Biochemist: The target is elongation factor 1-beta from a Thermoplasmatota archaeon: MSEVMMVYKVMPDGTESDLDHIKREIKKTVEKHGTFKGSSEEKVAFGLKAIVAKLVVPDEGGIVDKIEEELKGIEEVQSVSAEDVTLID

The starting antibody Fv, numbered sequentially along each chain, is: VH: EVQLQQSGPELVKPGASVKISCKTSGYSDALQYDYWVKQSLGKSLEWIGGNDIKSDKITYKQFFKGKATLTVDKSSSTAYMELRSLTSEDSAVYYCARVEITPHSQLSFWGQGTSVTVSS VL: DIVMTQSQKFMSTSVGDRVSVTCKSSQNVDDVVAWYQQKPGQSPKALIYSASNRESGVPDHFTGSGSGTDFTLTISNVQSADLAEYFCQQTDKLPSTFGGGTKLEIK

Predicted structure:
Amino acid sequence: MSEVMMVYKVMPDGTESDLDHIKREIKKTVEKHGTFKGSSEEKVAFGLKAIVAKLVVPDEGGIVDKIEEELKGIEEVQSVSAEDVTLID
Amino acid sequence: EVQLQQSGPELVKPGASVKISCKTSGYSDALQYDYWVKQSLGKSLEWIGGNDIKSDKITYKQFFKGKATLTVDKSSSTAYMELRSLTSEDSAVYYCARVEITPHSQLSFWGQGTSVTVSS
Amino acid sequence: DIVMTQSQKFMSTSVGDRVSVTCKSSQNVDDVVAWYQQKPGQSPKALIYSASNRESGVPDHFTGSGSGTDFTLTISNVQSADLAEYFCQQTDKLPSTFGGGTKLEIK
Repeated sequence: MSEVMMVYKVMPDGTESDLDHIKREIKKTVEKHGTFKGSSEEKVAFGLKAIVAKLVVPDEGGIVDKIEEELKGIEEVQSVSAEDVTLID
Repeated sequence: EVQLQQSGPELVKPGASVKISCKTSGYSDALQYDYWVKQSLGKSLEWIGGNDIKSDKITYKQFFKGKATLTVDKSSSTAYMELRSLTSEDSAVYYCARVEITPHSQLSFWGQGTSVTVSS
Repeated sequence: DIVMTQSQKFMSTSVGDRVSVTCKSSQNVDDVVAWYQQKPGQSPKALIYSASNRESGVPDHFTGSGSGTDFTLTISNVQSADLAEYFCQQTDKLPSTFGGGTKLEIK
């Protein structure tokens, strides 16, 4: 079974966003599709931060875009971008 | 596109107040942070304060609390900084600046600067 | 407040040289440092964000490096148009703070 490792960068909508809540919602979203490998915070500027999330899912057509759209649906998320998509089998 | 246009030069007397405007082409749903900077002749840049546009949270450098007041009129896409109780130490060029942030980049925009001269 | 120190106020160089402008923070700011160029009579222009990333449109002879407390802006193959003052800025913690500036002179 082919799998892909994906890294998403999730931008909260401001300095006051609840990052712990967003991380929990990311985990829930990812676990509908595969294995959540973790998330971390990355400093950006002026108290603004990004969340970097790693996951492994089955290599299915459209999976990158589907997960991206679901992550964009999380409350207090401004934008989402796939940083890396790597086939692992 | 974001373009910052500041109001013109000010020549004022000690004790007066001035209000500098900084007009943009608009506010967007992009992640944006606005801030103001003082540059006295022959000196470095001093951060005065900034505004997280989405949350409207304003933060001041301690020295500028009570001296500067930052406000925004979103309907006219204009930010303001009012400087009160002016002295010769307030004579400087003042800049507004904006950072726009995406997952892949940051872009900075600066106003042209507003010269404030405090003289008796 | 975090102090940003640019120990060289002035630097003199020649066209074609490589020059490095240094900046030191009084405490760890990770990589959350920007670099600016200011030409005489002009507004600052951003060159580098997050210590090492060039903003769009910035020439590739400007390179940023460093993390923690020590940061460097390197200008390779210096050109006459690089005559300017250069400032570092930490944006890790509010209030944000700038270095004192380094004026680059071209012989």

Structural biologist: All structures and binding changes here are computational predictions, not experimental observations.

Biochemist: Does heavy-chain Ile101Val + light-chain Val32Lys make this Fv a weaker binder?

Structural biologist: No, predicted binding is about unchanged, so the starting design remains the incumbent. Heavy-chain Val101 keeps isoleucine's contact with target Val44 and adds Met11. Light-chain Lys32 lies against target Lys43 as valine does, but also hydrogen-bonds to its backbone and reaches Val44. Light-chain Asp92 loses its packing against target Lys43, which may offset those gains.

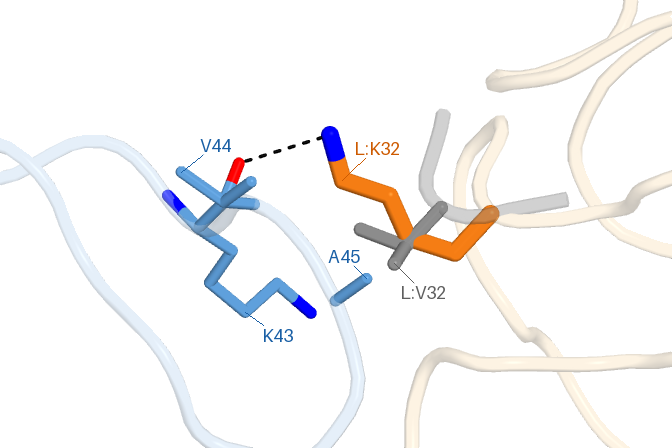
Light-chain Val32Lys is shown with the old side chain gray, the new one orange, and target Lys43, Val44 and Ala45 blue. These views use one predicted model apiece and draw its polar contacts as dashes; the discussion ignores those that don't recur across predictions.

Biochemist: Does heavy-chain Gln106Leu make the association less stable?

Structural biologist: No, modelled stability is about the same, and the mutation is not kept. Glutamine and leucine both only graze target Val44 and Ala45 from this CDR-H3 position, so the added hydrophobic surface probably has little to bury itself against.

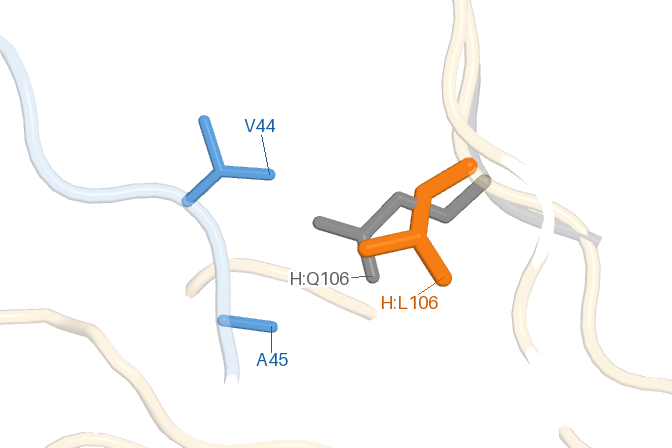
Heavy-chain Gln106Leu is shown with target Val44 and Ala45.

Biochemist: Is heavy-chain Ser55Asp + Pro103Val likely to make the Fv stickier toward the target?

Structural biologist: Yes, it is predicted to be stickier, and it becomes the incumbent. In CDR-H3, Pro103 touches target Lys9, Met11 and Ser81, with a backbone hydrogen bond to Lys9. Valine extends that packing to target Val10, Ser79 and Val80 and makes its backbone bond to Ser79 instead. Unlike proline, it has a backbone NH, which may suit these strands.

In CDR-H2, Ser55 hardly reaches the target, whereas Asp55 rests against target Glu16 despite their like charges. Neighbouring heavy-chain Lys54 gains a salt bridge to target Asp13. Either mutation could be responsible for the improvement.

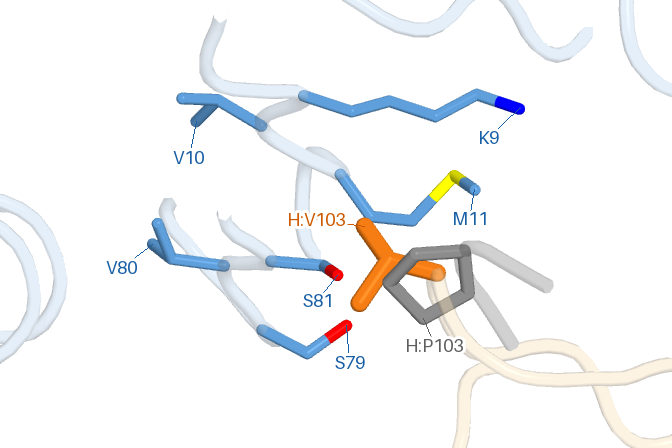
Heavy-chain Pro103Val is shown with target Lys9, Val10, Met11, Ser79, Val80 and Ser81.

Biochemist: If heavy-chain Lys54Asn + Gln106Glu were made, would binding suffer?

Structural biologist: Yes, binding is predicted to suffer, so the incumbent stays. Heavy-chain Asn54 trades lysine's packing and salt bridge with target Asp13 for a hydrogen bond to that residue's backbone. Heavy-chain Glu106 remains at the fringe, while Asp55 gains hydrogen bonds to the backbone of target Thr15 and Glu16. Removing a positive charge beside this acidic loop plausibly hurts, though the new glutamate may contribute.

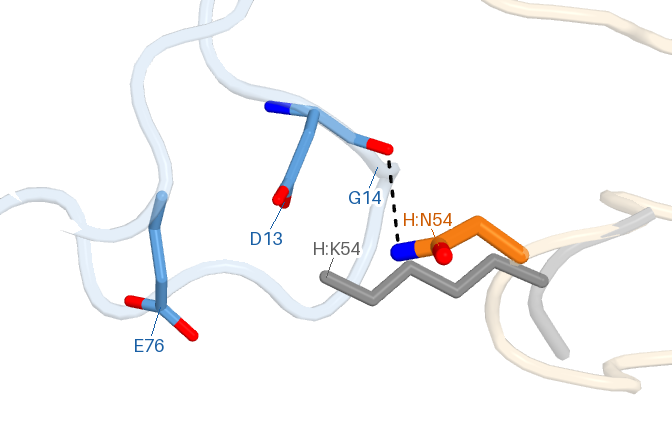
Heavy-chain Lys54Asn is shown with target Asp13, Gly14 and Glu76.

Biochemist: Is the heavy-chain Ile101Met + Thr102Leu variant predicted to strengthen or weaken binding?

Structural biologist: It is predicted to weaken it, and is dropped. In the incumbent, heavy-chain Ile101 sits on a hydrophobic patch formed by target Met11, Val44 and Leu48. Methionine loses the Met11 contact, and heavy-chain Leu102 engages the target as little as threonine does. A compact, branched side chain may fit the patch better, but the pair leaves the cause open.

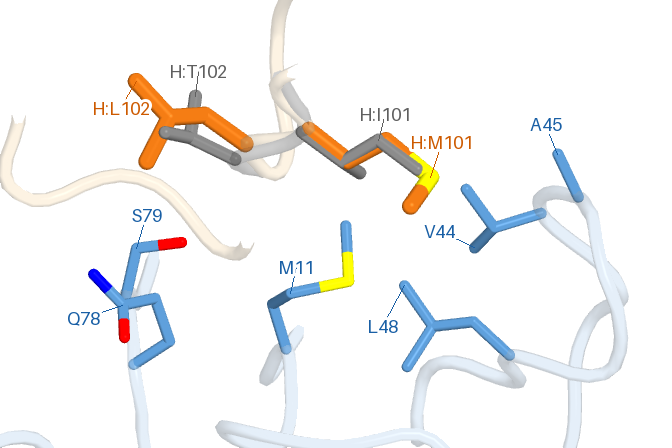
Heavy-chain Ile101Met + Thr102Leu is shown with target Met11, Val44, Leu48 and Ser79.

Biochemist: Does heavy-chain Tyr33Phe + light-chain Val32Phe make the Fv a weaker binder?

Structural biologist: Yes, far weaker in the prediction, so the incumbent stands. Heavy-chain Phe33 preserves tyrosine's contact with target Phe46, and light-chain Phe32 keeps target Lys43 while adding Val44. Elsewhere, heavy-chain Leu31, Asp52 and Ile101 lose their packing against target Gly14, Thr15 and Met11, respectively. The bulky light-chain ring might shift how the Fv sits, although the local contacts do not explain so large a drop.

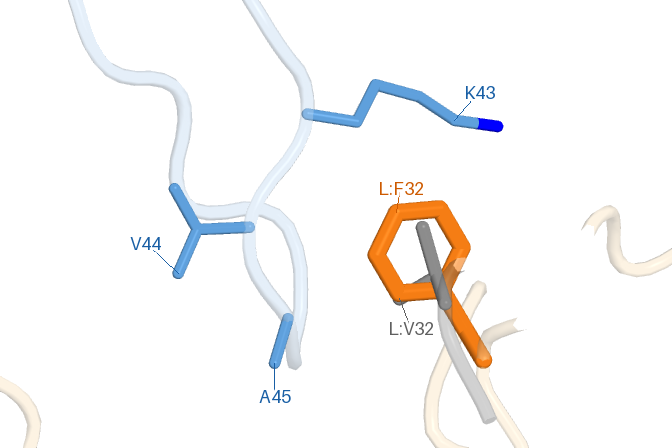
Light-chain Val32Phe is shown with target Lys43, Val44 and Ala45.

Biochemist: Does light-chain Thr91Val + Leu94Tyr make the association less stable?

Structural biologist: No, computed stability is about the same, and the incumbent is retained. In CDR-L3, Val91 reproduces threonine's packing against target Ala45 and Phe46 and its backbone-to-backbone hydrogen bond with Phe46, which needs no side-chain hydroxyl. Light-chain Tyr94 touches target Phe46 as leucine does and adds a hydrogen bond to its backbone. Such a bond replaces one to water, which may explain the lack of gain.

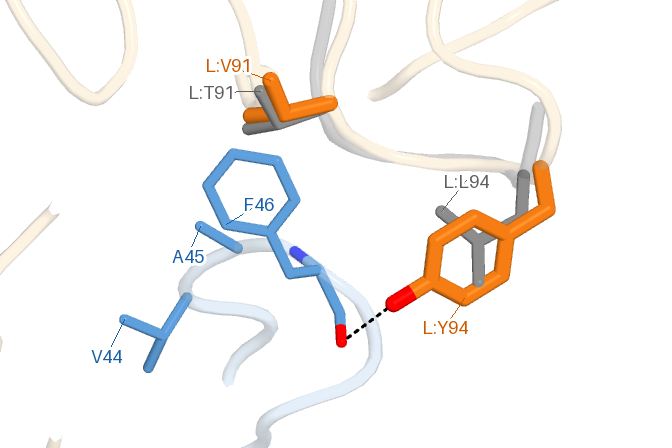
Light-chain Thr91Val + Leu94Tyr is shown with target Val44, Ala45 and Phe46.

Biochemist: Is light-chain Asp92His likely to make the Fv stickier?

Structural biologist: No, binding is expected to stay about level, and the mutation is not adopted. Histidine still leans on target Lys43 but gives up aspartate's salt bridge, and light-chain Asp30 loses its bridge to the same lysine. Meanwhile, light-chain Lys93 no longer sits close to that positive charge. Less repulsion may balance less attraction, or these bridges may simply be worth little.

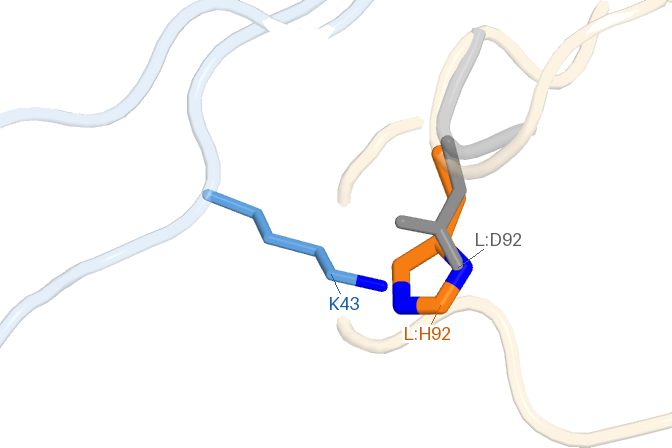
Light-chain Asp92His is shown with target Lys43.

Biochemist: If heavy-chain Leu31Ala + Tyr33Phe were made, would binding suffer?

Structural biologist: No, predicted binding improves, and this variant becomes the incumbent. In CDR-H1, Leu31 touches target Asp13, Gly14 and Leu48, whereas alanine makes no lasting contact. Its neighbour, heavy-chain Gln32, takes over, hydrogen-bonding to the backbone of target Asp13 and resting against Leu48. Heavy-chain Phe33 stays on target Phe46, though heavy-chain Asp29 and Asp52 lose backbone-mediated bonds with target Gln78 and Thr15.

Trimming leucine may let the loop settle differently, but neither mutation is isolated. The result also points to light-chain Val32Phe as the likelier problem in the earlier pairing with Tyr33Phe.

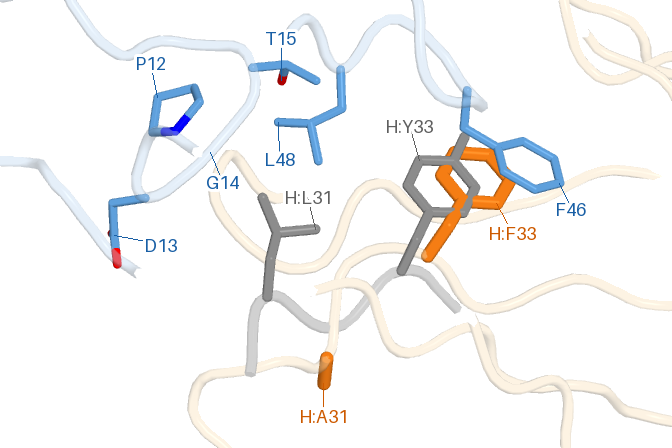
Heavy-chain Leu31Ala + Tyr33Phe is shown with target Asp13, Gly14, Phe46 and Leu48.

Biochemist: Is light-chain Ser50Pro + Gln89Tyr predicted to strengthen or weaken binding?

Structural biologist: It is predicted to weaken it, so neither mutation is kept. Light-chain Pro50, like serine, only brushes target Val44. Light-chain Tyr89 presses against target Phe46, which glutamine scarcely reaches. However, heavy-chain Tyr35 loses that same ring, and heavy-chain Gln32 leaves target Asp13 and Leu48. The new tyrosine may crowd an occupied site, or proline may distort CDR-L2.

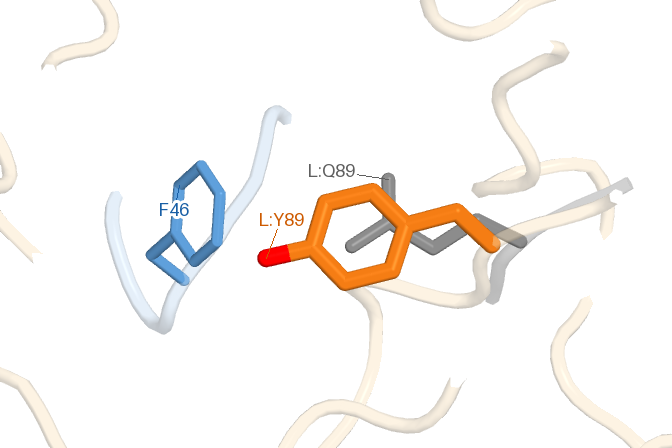
Light-chain Gln89Tyr is shown with target Phe46.

Biochemist: Does heavy-chain Tyr35Phe + Ile101Pro make the Fv a weaker binder?

Structural biologist: Yes, it is modelled as weaker, and the incumbent holds. Heavy-chain Phe35 still meets target Phe46. Heavy-chain Pro101 keeps target Val44 and Leu48 but loses Met11 and the backbone hydrogen bond that isoleucine now makes to target Gln78. Heavy-chain Gln32 also disengages. Proline's constrained backbone is a plausible cause, though the missing tyrosine hydroxyl could matter too.

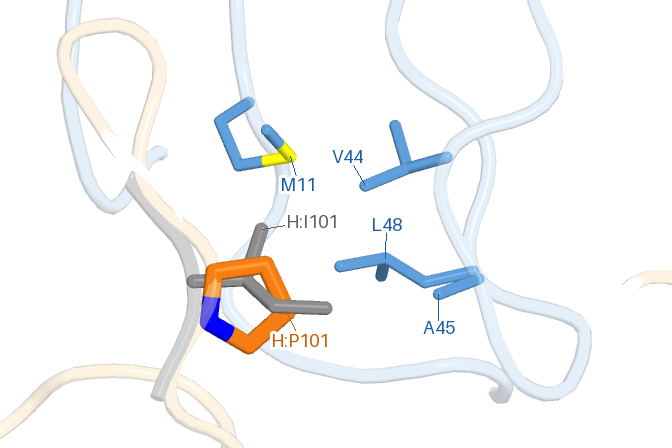
Heavy-chain Ile101Pro is shown with target Met11, Val44, Ala45 and Leu48.

Biochemist: Does heavy-chain Phe33Val + Tyr35Phe make the association less stable?

Structural biologist: Yes, the computed association is less stable, and the variant is set aside. Both positions still touch target Phe46, but heavy-chain Gln32 loses target Asp13 and Leu48, and heavy-chain Lys54 comes off target Gly14. The smaller side chains may support CDR-H1 less well. Tyr35Phe is shared with the previous variant, which makes it suspect without isolating it.

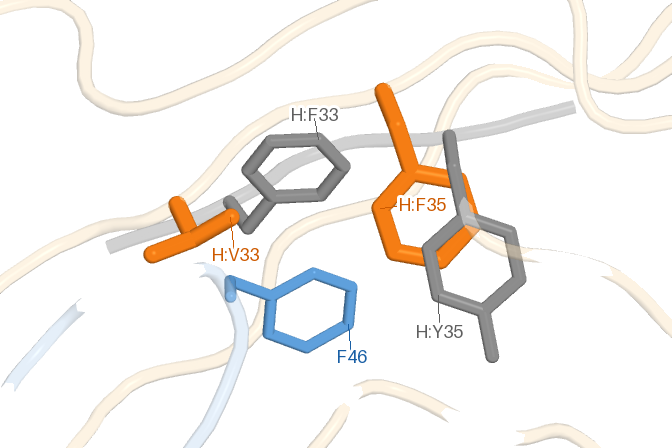
Heavy-chain Phe33Val + Tyr35Phe is shown with target Phe46.

Biochemist: Is heavy-chain Val99Tyr + Ile101Tyr likely to make the Fv stickier?

Structural biologist: No, it is predicted to be far less sticky, and is discarded. Heavy-chain Tyr99 adds target Ala45 to valine's contact with Phe46. Heavy-chain Tyr101 covers the same hydrophobic patch as isoleucine but loses the backbone bond to target Gln78, and heavy-chain Gln32 again lets go. The large rings probably take more room than this surface allows without disturbing neighbouring contacts.

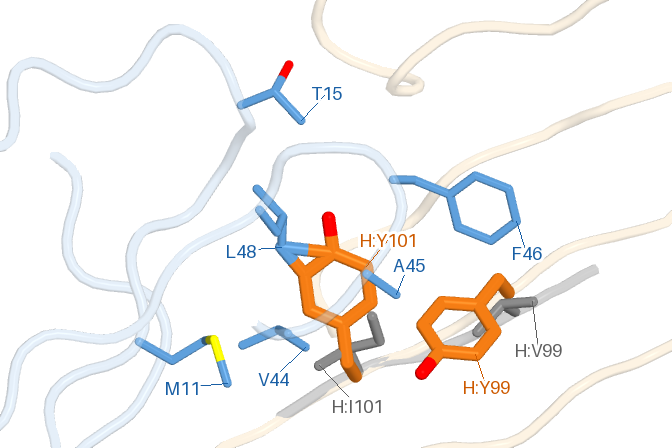
Heavy-chain Val99Tyr + Ile101Tyr is shown with target Met11, Val44, Ala45, Phe46 and Leu48.

Biochemist: If heavy-chain Val103Ala were made, would binding suffer?

Structural biologist: No, binding is predicted to improve, making this the new incumbent. Alanine gives up target Val10 and Met11 but retains Lys9, Ser79, Val80 and Ser81, along with the backbone bond to Ser79. Heavy-chain His104 returns to target Ser81, and heavy-chain Asp29 regains its backbone bond to target Gln78. The smaller side chain may seat CDR-H3 more comfortably against the strand, outweighing a new approach between like charges, light-chain Asp31 and target Glu42.

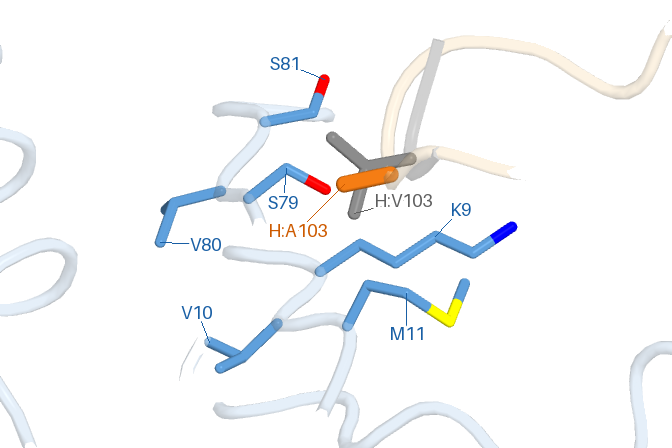
Heavy-chain Val103Ala is shown with target Lys9, Val10, Met11, Ser79, Val80 and Ser81.

Biochemist: Is the heavy-chain Ile101Thr variant predicted to strengthen or weaken binding?

Structural biologist: Neither; predicted binding stays about the same, so isoleucine remains. Threonine loses target Val44 but keeps Met11, Leu48 and the backbone bond to Gln78. Heavy-chain Gln32 switches its hydrogen bond from the backbone of target Asp13 to that of Ala45. Threonine, valine and isoleucine all branch at the beta carbon, suggesting that shape matters more here than hydrophobicity alone.

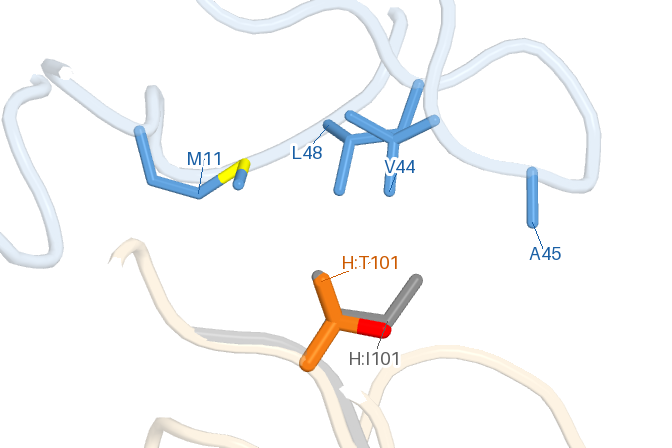
Heavy-chain Ile101Thr is shown with target Met11, Val44, Ala45 and Leu48.

Biochemist: Does heavy-chain Asp29Leu + light-chain Asp30Thr make the Fv a weaker binder?

Structural biologist: Yes, it is expected to be weaker, and is not carried forward. Heavy-chain Leu29 preserves the backbone bond to target Gln78, but light-chain Thr30 loses aspartate's packing and salt bridge with target Lys43. Heavy-chain Gln32 and Lys54 lose their bonds to the backbone of target Asp13, and Gln32 leaves target Leu48. The same salt bridge disappears without a net penalty in light-chain Asp92His, so the heavy-chain disturbance may matter more.

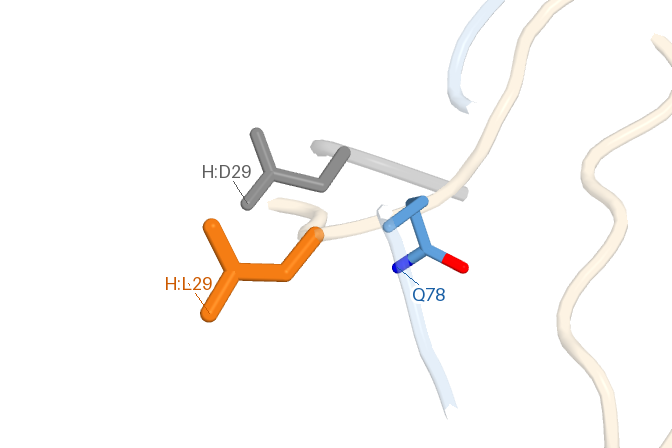
Heavy-chain Asp29Leu is shown with target Gln78.

Biochemist: Does heavy-chain Gln106Arg make the association less stable?

Structural biologist: Yes, predicted stability falls, so glutamine stays. Arginine only skims target Val44 and Ala45, as glutamine does, and now Phe46 as well. Farther away, heavy-chain Gln32 loses target Asp13 and Leu48, and heavy-chain Lys54 loses its bond to the Asp13 backbone, while heavy-chain Asp52 gains contact with target Thr15. The effect seems indirect, since arginine's own contacts do not explain it.

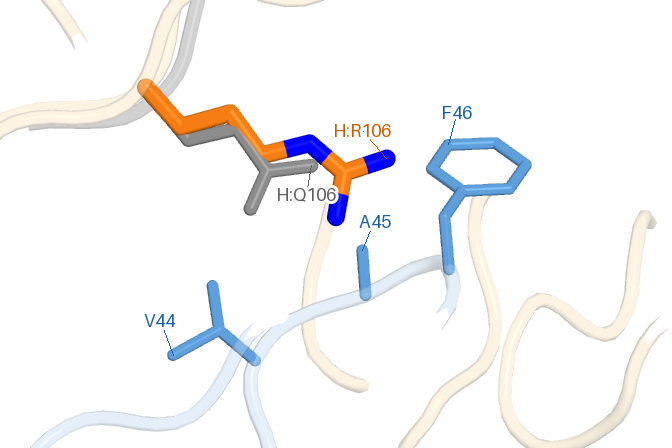
Heavy-chain Gln106Arg is shown with target Val44, Ala45 and Phe46.

Biochemist: Which design is best overall?

Structural biologist: The one carrying heavy-chain Leu31Ala + Tyr33Phe + Ser55Asp + Pro103Ala, with the light chain unchanged. It is predicted to bind far better than the start, and its interface is modelled with confidence.

Its sequence is: VH: EVQLQQSGPELVKPGASVKISCKTSGYSDAAQFDYWVKQSLGKSLEWIGGNDIKDDKITYKQFFKGKATLTVDKSSSTAYMELRSLTSEDSAVYYCARVEITAHSQLSFWGQGTSVTVSS VL: DIVMTQSQKFMSTSVGDRVSVTCKSSQNVDDVVAWYQQKPGQSPKALIYSASNRESGVPDHFTGSGSGTDFTLTISNVQSADLAEYFCQQTDKLPSTFGGGTKLEIK

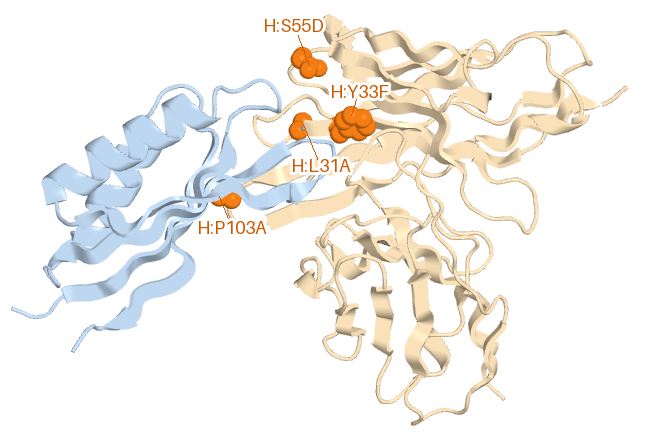
The final complex is shown with the target pale blue, the Fv pale orange, and side chains that differ from the start as orange spheres.

Biochemist: What does this target want from a binder?

Structural biologist: The predictions favor surrounding target Phe46 with heavy-chain Phe33, Tyr35 and Val99 and light-chain Thr91 and Leu94, where valine and tyrosine together serve about as well. They favor a compact, beta-branched residue at heavy-chain 101, against target Met11, Val44 and Leu48. At heavy-chain 103 they prefer alanine to valine, with the backbone bonded to target Ser79.

At the target's acidic loop, they favor heavy-chain Lys54 beside target Asp13, and apparently a small heavy-chain residue 31 that lets Gln32 engage. Once that glutamine is in place, every variant predicted to be weaker loses its contacts with both target Asp13 and Leu48. The light-chain salt bridges to target Lys43 look more dispensable.

The predictions argue against arginine at heavy-chain 106. Less certainly, because the mutations come in pairs, they also disfavor methionine or proline at heavy-chain 101, phenylalanine at heavy-chain 35, and large aromatics at heavy-chain 99 and 101 or light-chain 32 and 89. On this surface, they tend to reward making room for the loops to settle over adding bulk.